# Substitutions in a nanobody against an Acinetobacter DUF5329 protein

The target is a DUF5329 domain-containing protein from Acinetobacter.

Target sequence: MKKIYFFFTLALICISASSFAKKMEDDEFHRYLKQNNELGQQYHNDLSVAIVTGDRQAIPNKICAIYKISLEQAKIAKENKHLKNSHQAETLATENINNLEAILTPHQKPITKYCQVTKRTNTD

Starting nanobody, numbered sequentially rather than by an antibody scheme: QVQLQESGGGLVQAGSSLRLACAATGSDFPFNIEGWYRQAPGKQRGMVAIIRKGGSTEYADSVKGRFTISRDNAKNTVYLQMNSLKPEDTATYYCHARLSWKLFGRPSRVDYWGQGTQVTVSS

The two are predicted to dock like this:
């Protein structure tokens, strides 16, 4: 009797992690992507200005802000594979991360280490 | 302000060697110094040598076999070894750094030019 309940609980948890994590509606996902893109474009503009002006504090701040929202987008897209444009959203997020790594290559420091130091300043 | 600083120019006799260096100053941001260009009086600025991130190189036909570009990534410095110098190599030499990237589907680039270093090769 108790064995059946444990088995169903584990099955529901596994299905819940896969199925319910994918439960965004199409319009919610579209709004999320639009808002994330608008924020990302703003951070990208700020990064471009910081690079041109040599702003030592703003450069890591904006690199790590872009990294954070790109990680979030990749996660949400993976959780919503059934939605239109989820693959493209994940690809864009992965591309952002790879392109940030390419920017950091001369420092010989992975973005995970680079942004770990930046997060210690309590800035997002 | 971010600046590229060239060094190693001068006045030399034909057949001599010079080594130019270019380093980025004034920013912690990692610009990739990409190469060397030169401009003689009354002429357009032209490519001399480029070194890509992967280490591949490209040279103008007029300098192949005589010039060698190299990079020290730890110092973010690019060198131009110039051997068998000729009077036609006389020019102001500029280093160039370009950083191109794409974020959220939008490309961006920044170009930086050094102030130039004079190379004069007498007969």
């Amino acid at each position: 009797m108790k064995k059946i309940y444990f088995f169903f609980t584990l099955a529901l948890i596994c299905i819940s992690a896969s199925s319910f994590a994918k439960k965004m509606e199409d319009d919610e996902f579209h709004r999320y992507l639009k808002q994330n893109n608008e924020l990302g474009q703003q951070y990208h503009n700020d990064l471009s200005v910081a690079i041109v002006t040599g702003d030592r504090q703003a450069i890591p701040n904006k690199i790590c802000a872009i990294y954070k929202i790109s990680l979030e987008q990749a996660k949400i897209a993976k959780e919503n594979k059934h939605l239109k444009n989820s693959h493209q959203a994940e690809t864009l997020a992965t591309e952002n991360i790879n392109n940030l790594e390419a920017i950091l290559t001369p420092h010989q420091k992975p973005i995970t280490k680079y942004c770990q130091v930046t997060k210690r300043t309590n800035t997002d | 302000q971010v600046q590229l600083q060239e060094s190693g120019g001068g006045l030399v006799q034909a057949g001599s060697s010079l080594r130019l260096a270019c380093a980025a100053t004034g920013s912690d941001f990692p610009f990739n110094i990409e190469g060397w260009y030169r401009q003689a009086p009354g002429k357009q600025r032209g490519m001399v040598a480029i070194i890509r991130k992967g280490g591949s190189t490209e040279y103008a036909d007029s300098v192949k076999g005589r010039f060698t570009i190299s990079r020290d990534n730890a110092k973010n410095t690019v060198y131009l070894q110039m051997n068998s110098l000729k009077p036609e190599d006389t020019a102001t030499y500029y280093c160039h750094a370009r950083l191109s990237w794409k974020l959220f589907g939008r490309p961006s680039r920044v170009d930086y030019w050094g102030q130039g270093t004079q190379v004069t090769v007498s007969s």

All structures and binding effects here are computed, not measured.

1. Should I prioritize F31Y+L103P? No, predicted binding falls sharply. The variant cannot be placed reliably on the target. In CDR3, binder L103 had nestled among target H44, I66, N96 and L100, its backbone hydrogen-bonding to H44, while F31 in CDR1 only grazed target I51. Proline shortens the side chain and constrains the backbone, making it the likelier culprit, though neither substitution is tested alone.

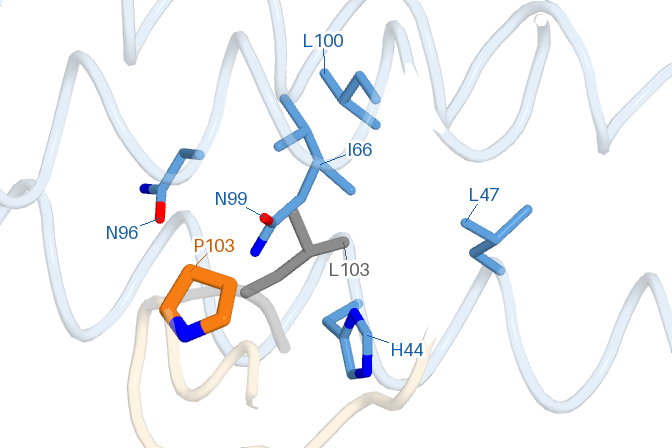
L103P near target H44, I66, N96 and L100, with the old side chain gray, the new one orange and target residues blue. The close-ups each come from a single predicted structure, whose polar contacts are dashed; some don't hold up in repeat predictions, and the text doesn't count them.

2. Does F29Y+F104Q cost us any binding? No, predicted binding holds, and the starting design remains the current lead. Binder Y29 keeps target I59 and I103 but loses I51. Binder Q104 gives up target I69, adds a hydrogen bond to N37 and preserves its backbone bonds to Q41 and N96. Polar contact may be compensating for lost hydrophobic packing.

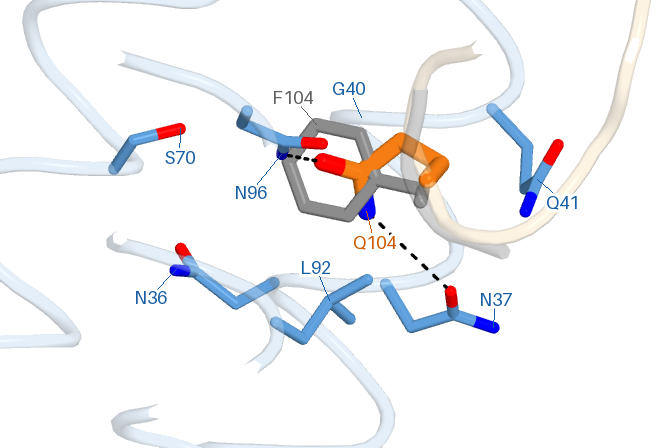
F104Q near target N37, G40, Q41 and N96.

3. Would F104R+G105R bind any differently from the current lead? Yes, more weakly, the prediction says. Binder R105 gains a salt bridge to target E95, and R104 hydrogen-bonds to N37. However, position 104 loses target I69 and Q41, and neighboring binder L103 slides from I66 and N96 toward N99 and I103. The new charge pair apparently cannot pay for unsettling the loop tip.

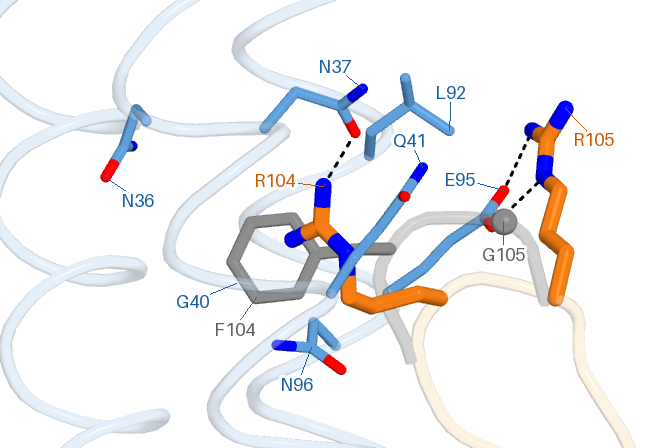
F104R+G105R near target N37, L92, E95 and N96.

4. Is D28N+P30H+G105V an improvement? No, it is a large predicted step backward, with no dependable binding geometry. Binder D28 had formed a salt bridge with target R56, P30 had rested against P106, and G105 had skimmed L92. Replacing proline and glycine could reshape CDR1 and CDR3 together, but the cause is unresolved.

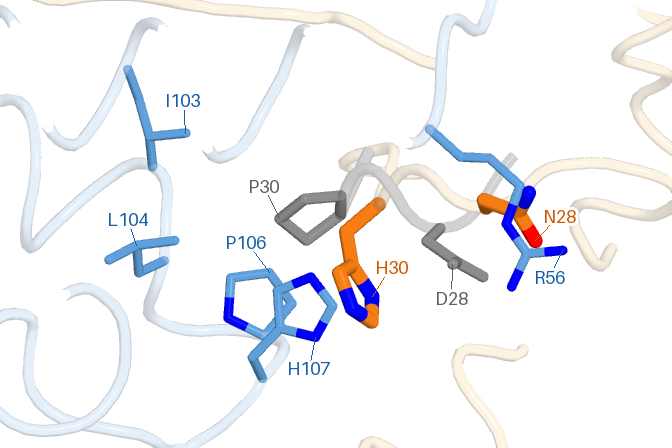
D28N+P30H laid onto the earlier pose, near target R56, P106 and H107.

5. Should I put D28T+L103F high on my list? No, computed binding drops. Binder T28 loses the salt bridge to target R56 and finds no lasting replacement. Binder F103 reaches further than leucine, adding target N99 and I103, but its backbone no longer bonds to H44, and binder F104 loses its bond to Q41. The ring may be too bulky to seat the loop as before.

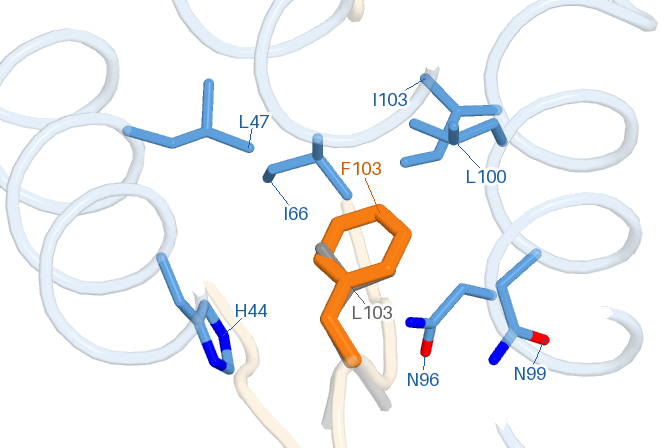
L103F near target H44, I66, N99, L100 and I103.

6. Do we give up any binding with G26T+D28Y+K102Y? Yes, binding is expected to weaken. Binder Y28 trades the salt bridge for packing against target R56, I59 and P60. T26 stays clear of the target, and Y102 keeps the backbone bond to target N99. Binder R106 also loses hydrogen bonds to target H44 and the Q41 backbone, which may contribute.

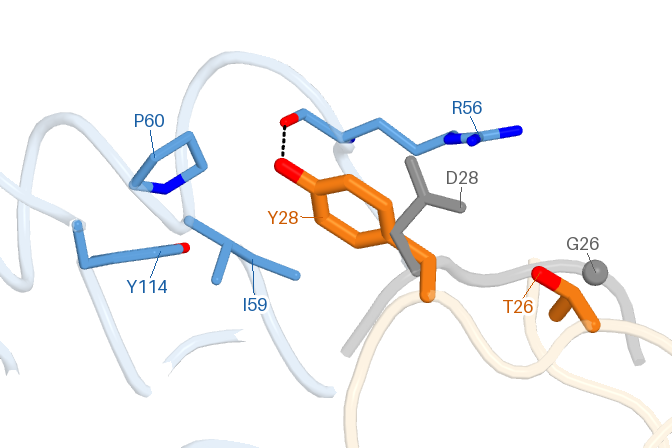
D28Y+G26T near target R56, I59 and P60.

7. Would F29L+N32S+K53R change how the nanobody binds? Yes, it is predicted to bind more strongly and becomes the current lead. Binder L29 still covers target I51 and I59, though not I103, and S32 gives up a faint contact with P106. In CDR2, R53 hydrogen-bonds to the backbone of target A102, which lysine only brushed. Binder P30 also gains target L104 and T105. Arginine's reach or a better seated CDR1 could explain the gain.

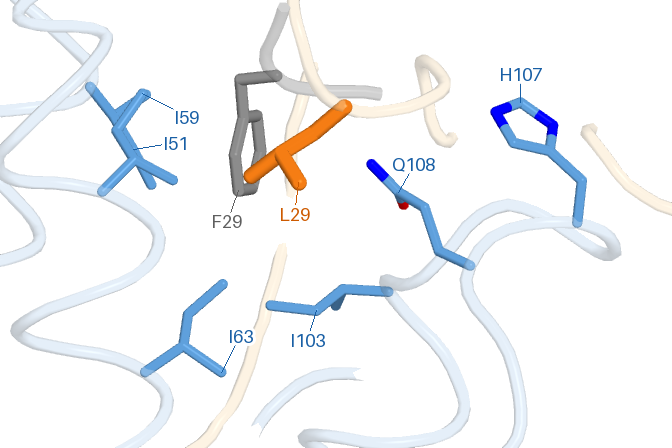
F29L near target I51, I59 and I103.

8. Does W101F+L103K improve on the current lead? No, modelled binding is far poorer, and no convincing complex emerges. Binder W101 had lain against target H44, S48 and I51 and hydrogen-bonded to H44, a bond phenylalanine's ring cannot supply. Lysine would bring a charge to the binder L103 site beside target I66 and L100. Either change could be damaging.

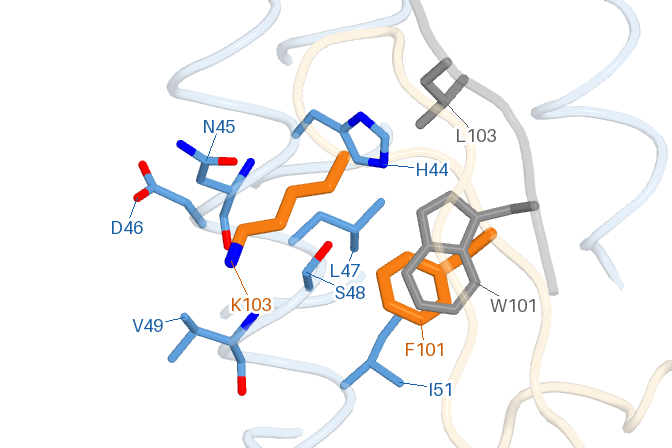
W101F+L103K laid onto the earlier pose, near target H44, L47, S48 and I51.

9. Is S108P+V110N worth making early? No, predicted binding falls steeply, and the variant's placement is uncertain. On the returning strand of CDR3, binder S108 had hydrogen-bonded to target H44, and V110 had touched V52. Proline removes the hydroxyl and may bend the strand, while asparagine is a poor match for a hydrophobic neighbor.

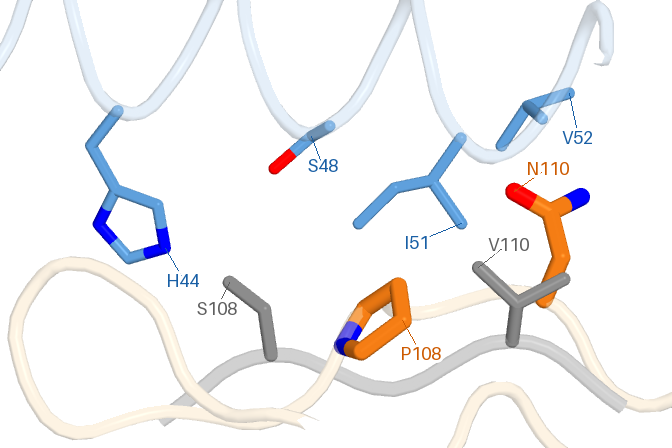
S108P+V110N laid onto the earlier pose, near target H44, S48, I51 and V52.

10. Does P30D+P107S cost anything in binding? No, it gains predicted binding and takes over as the current lead. Binder D30 forms a backbone-to-backbone hydrogen bond with target I103, plausibly using the amide hydrogen that proline lacks. Position 107 has no lasting target contact before or after. Binder G26 now bonds to target R56, and D28 to the T105 backbone. Backbone pairing seems to outweigh the loss of binder D28's salt bridge and R53's bond to target A102.

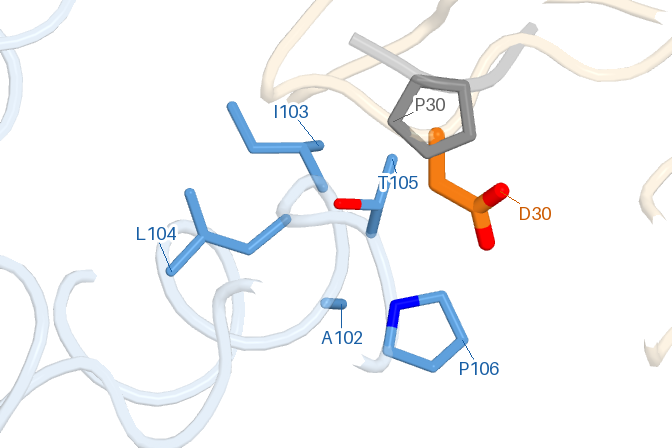
P30D near target I103, L104 and T105.

11. Would F104W+S108Y+Y112F bind differently? Yes, more weakly in the model. Binder W104 gains target I66 and L92 but loses N37 and the backbone bond to Q41. Binder Y108 and F112 merely lean on target H44 and I51, where their predecessors made hydrogen bonds. Binder L103 and R106 also lose bonds to H44, suggesting that aromatic surface is a poor exchange for this polar network.

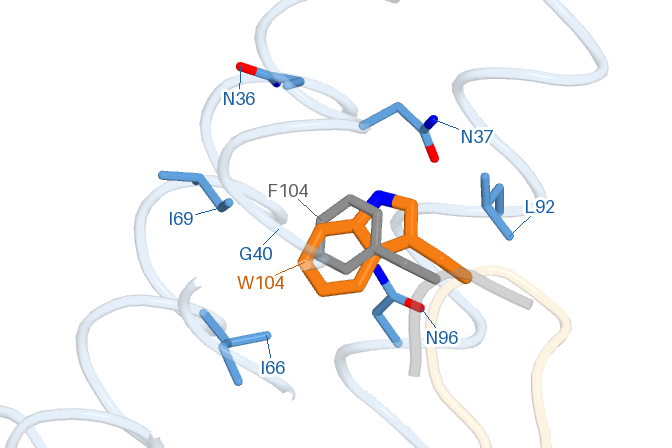
F104W near target G40, I66, I69, L92 and N96.

12. Is D30Y+F104L a step forward? No, it is predicted to be much worse. Binder Y30 keeps the backbone bond with target I103 but leaves T105. L104 keeps its backbone bonds but loses target N37 and I69, and binder L103 loses I66. Since glutamine at 104 was tolerated without I69, these modest changes do not fully explain the drop.

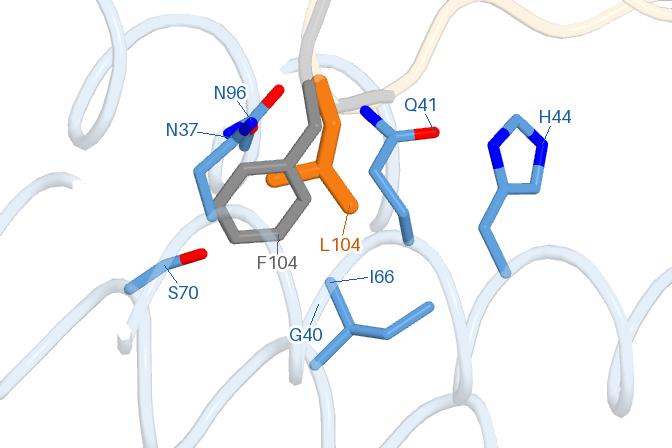
F104L near target N37, G40, Q41 and N96.

13. Should I prioritize D28L+L29H+L103N? No, computed binding falls sharply, and the nanobody shifts position. Binder L28 touches target I51 instead of bonding to T105, Q108 and Y114. Binder H29 leaves target I51 and I59, and N103 abandons the leucine's site, only glancing off Q41. Making both hydrophobic anchors polar probably loosens the two loops.

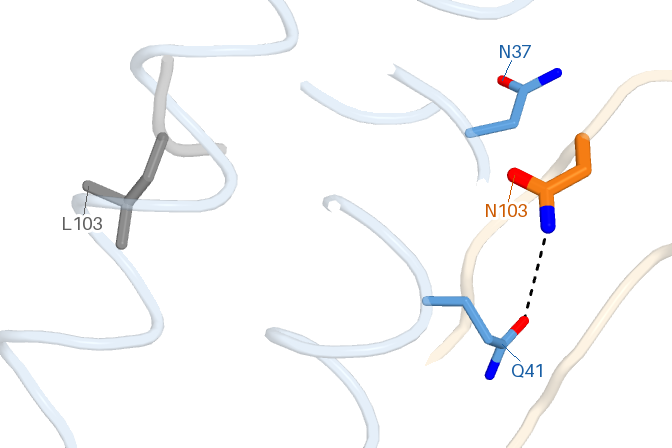
L103N near target N37 and Q41, with the old binder laid onto the new pose.

14. Does L99A+V110A cost us binding? Yes, some predicted binding is lost. Binder L99 had covered target I51 and I103, and V110 had covered I51 and V52. The alanines retain only a trace of contact, from A110 to I51. They are probably too short to shield this hydrophobic patch, and may also support CDR3 less well.

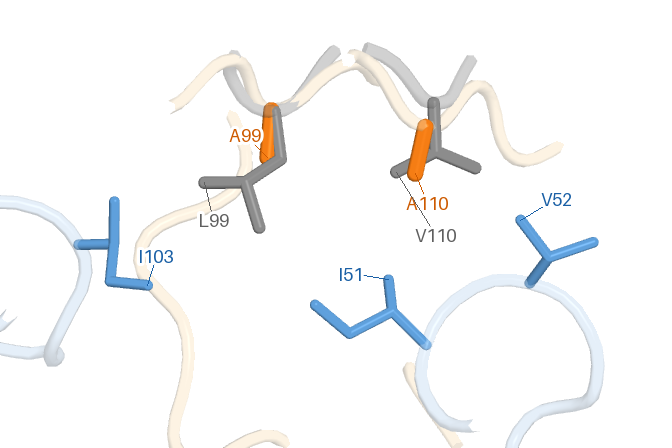
L99A+V110A near target I51, V52 and I103.

15. Would D28P+E34M bind any differently from the current lead? Yes, more strongly by prediction, so it is carried forward. Binder P28 exchanges aspartate's polar network for packing against target I59 and a backbone bond to Q108. Binder R53 regains target A102 and W101 gains I103, although L99 loses its contacts. Proline may steady CDR1, but M34, which like the glutamate stays off the target, could help indirectly.

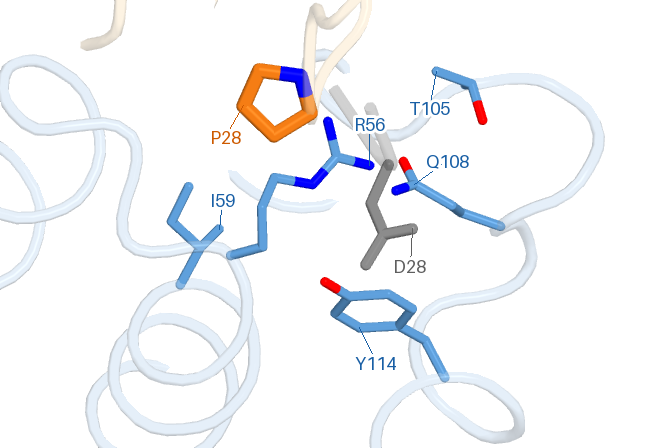
D28P near target I59, T105, Q108 and Y114.

16. Is P28K+F104Y+R106Y an improvement? No, it is a large modelled setback. Binder K28 leaves target I59 and sits close to R56, where the like charges probably repel. Binder Y104 loses target I69 and the backbone bond to Q41. Y106 only rests against Q41, forfeiting arginine's hydrogen bonds to target Q41 and N45.

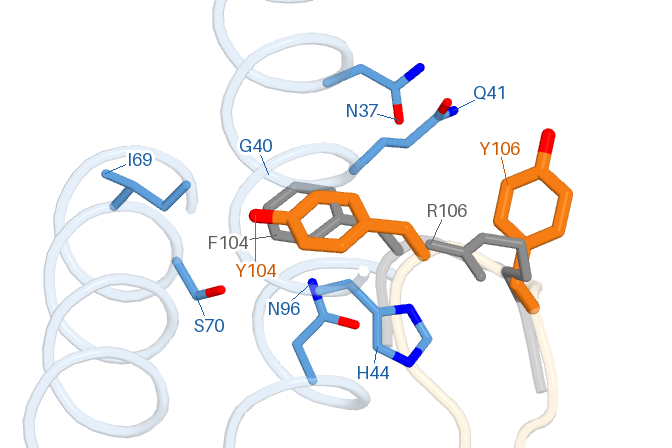
F104Y+R106Y near target Q41, H44, N45 and I69.

17. Does L29Y+G105F+R106Y deserve priority? No, expected binding drops far below the current lead's. Binder Y29 keeps target I51 but loses I59 and I103, while F105 settles against L92. Binder Y106 bonds to target Q41 but loses that residue's backbone and N45. Tyrosine at 29 was tolerated earlier, so suspicion falls more on the CDR3 substitutions.

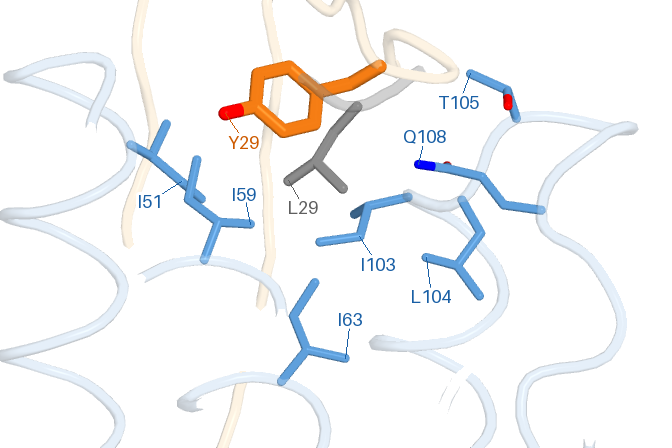
L29Y near target I51, I59 and I103.

Which design is best overall? The one from round 15, predicted to bind far better than the start, with a confidently modelled interface. It carries D28P+F29L+P30D+N32S+E34M+K53R+P107S.

Final sequence: QVQLQESGGGLVQAGSSLRLACAATGSPLDFSIMGWYRQAPGKQRGMVAIIRRGGSTEYADSVKGRFTISRDNAKNTVYLQMNSLKPEDTATYYCHARLSWKLFGRSSRVDYWGQGTQVTVSS

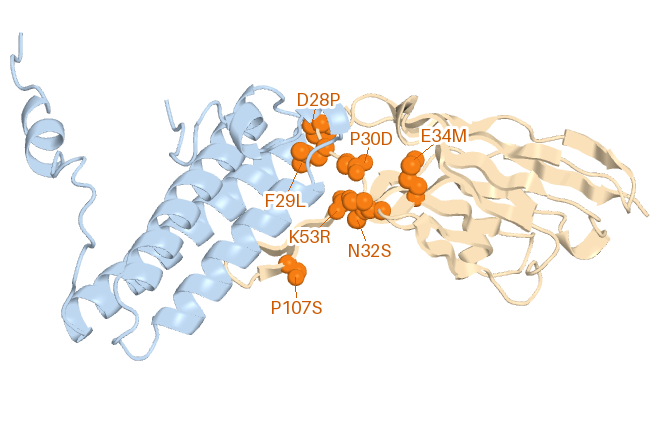
The whole final complex, with the target pale blue, the binder pale orange and side chains that differ from the start as orange spheres.

What does this target want from a binder? In CDR3, the predictions favor tryptophan at binder 101 against target H44, S48 and I51, and leucine at 103 beside I66 and L100. Phenylalanine suits binder 104, with glutamine apparently tolerated, and its backbone should reach target Q41 and N96. Binder R106 and S108 supply hydrogen bonds around target Q41, H44 and N45.

In CDR1, they favor compact hydrophobic residues at binder 28 and 29 against target I59 and I51, and a residue at 30, here aspartate, whose backbone can pair with target I103. Arginine at binder 53 reaches the target A102 backbone.

They disfavor polar residues, proline or extra bulk at binder 103, replacing G105, losing the hydrogen-bonding groups at 106 and 108, trimming both 99 and 110, and positive charge near target R56. Because substitutions always came in groups, these preferences remain inferences.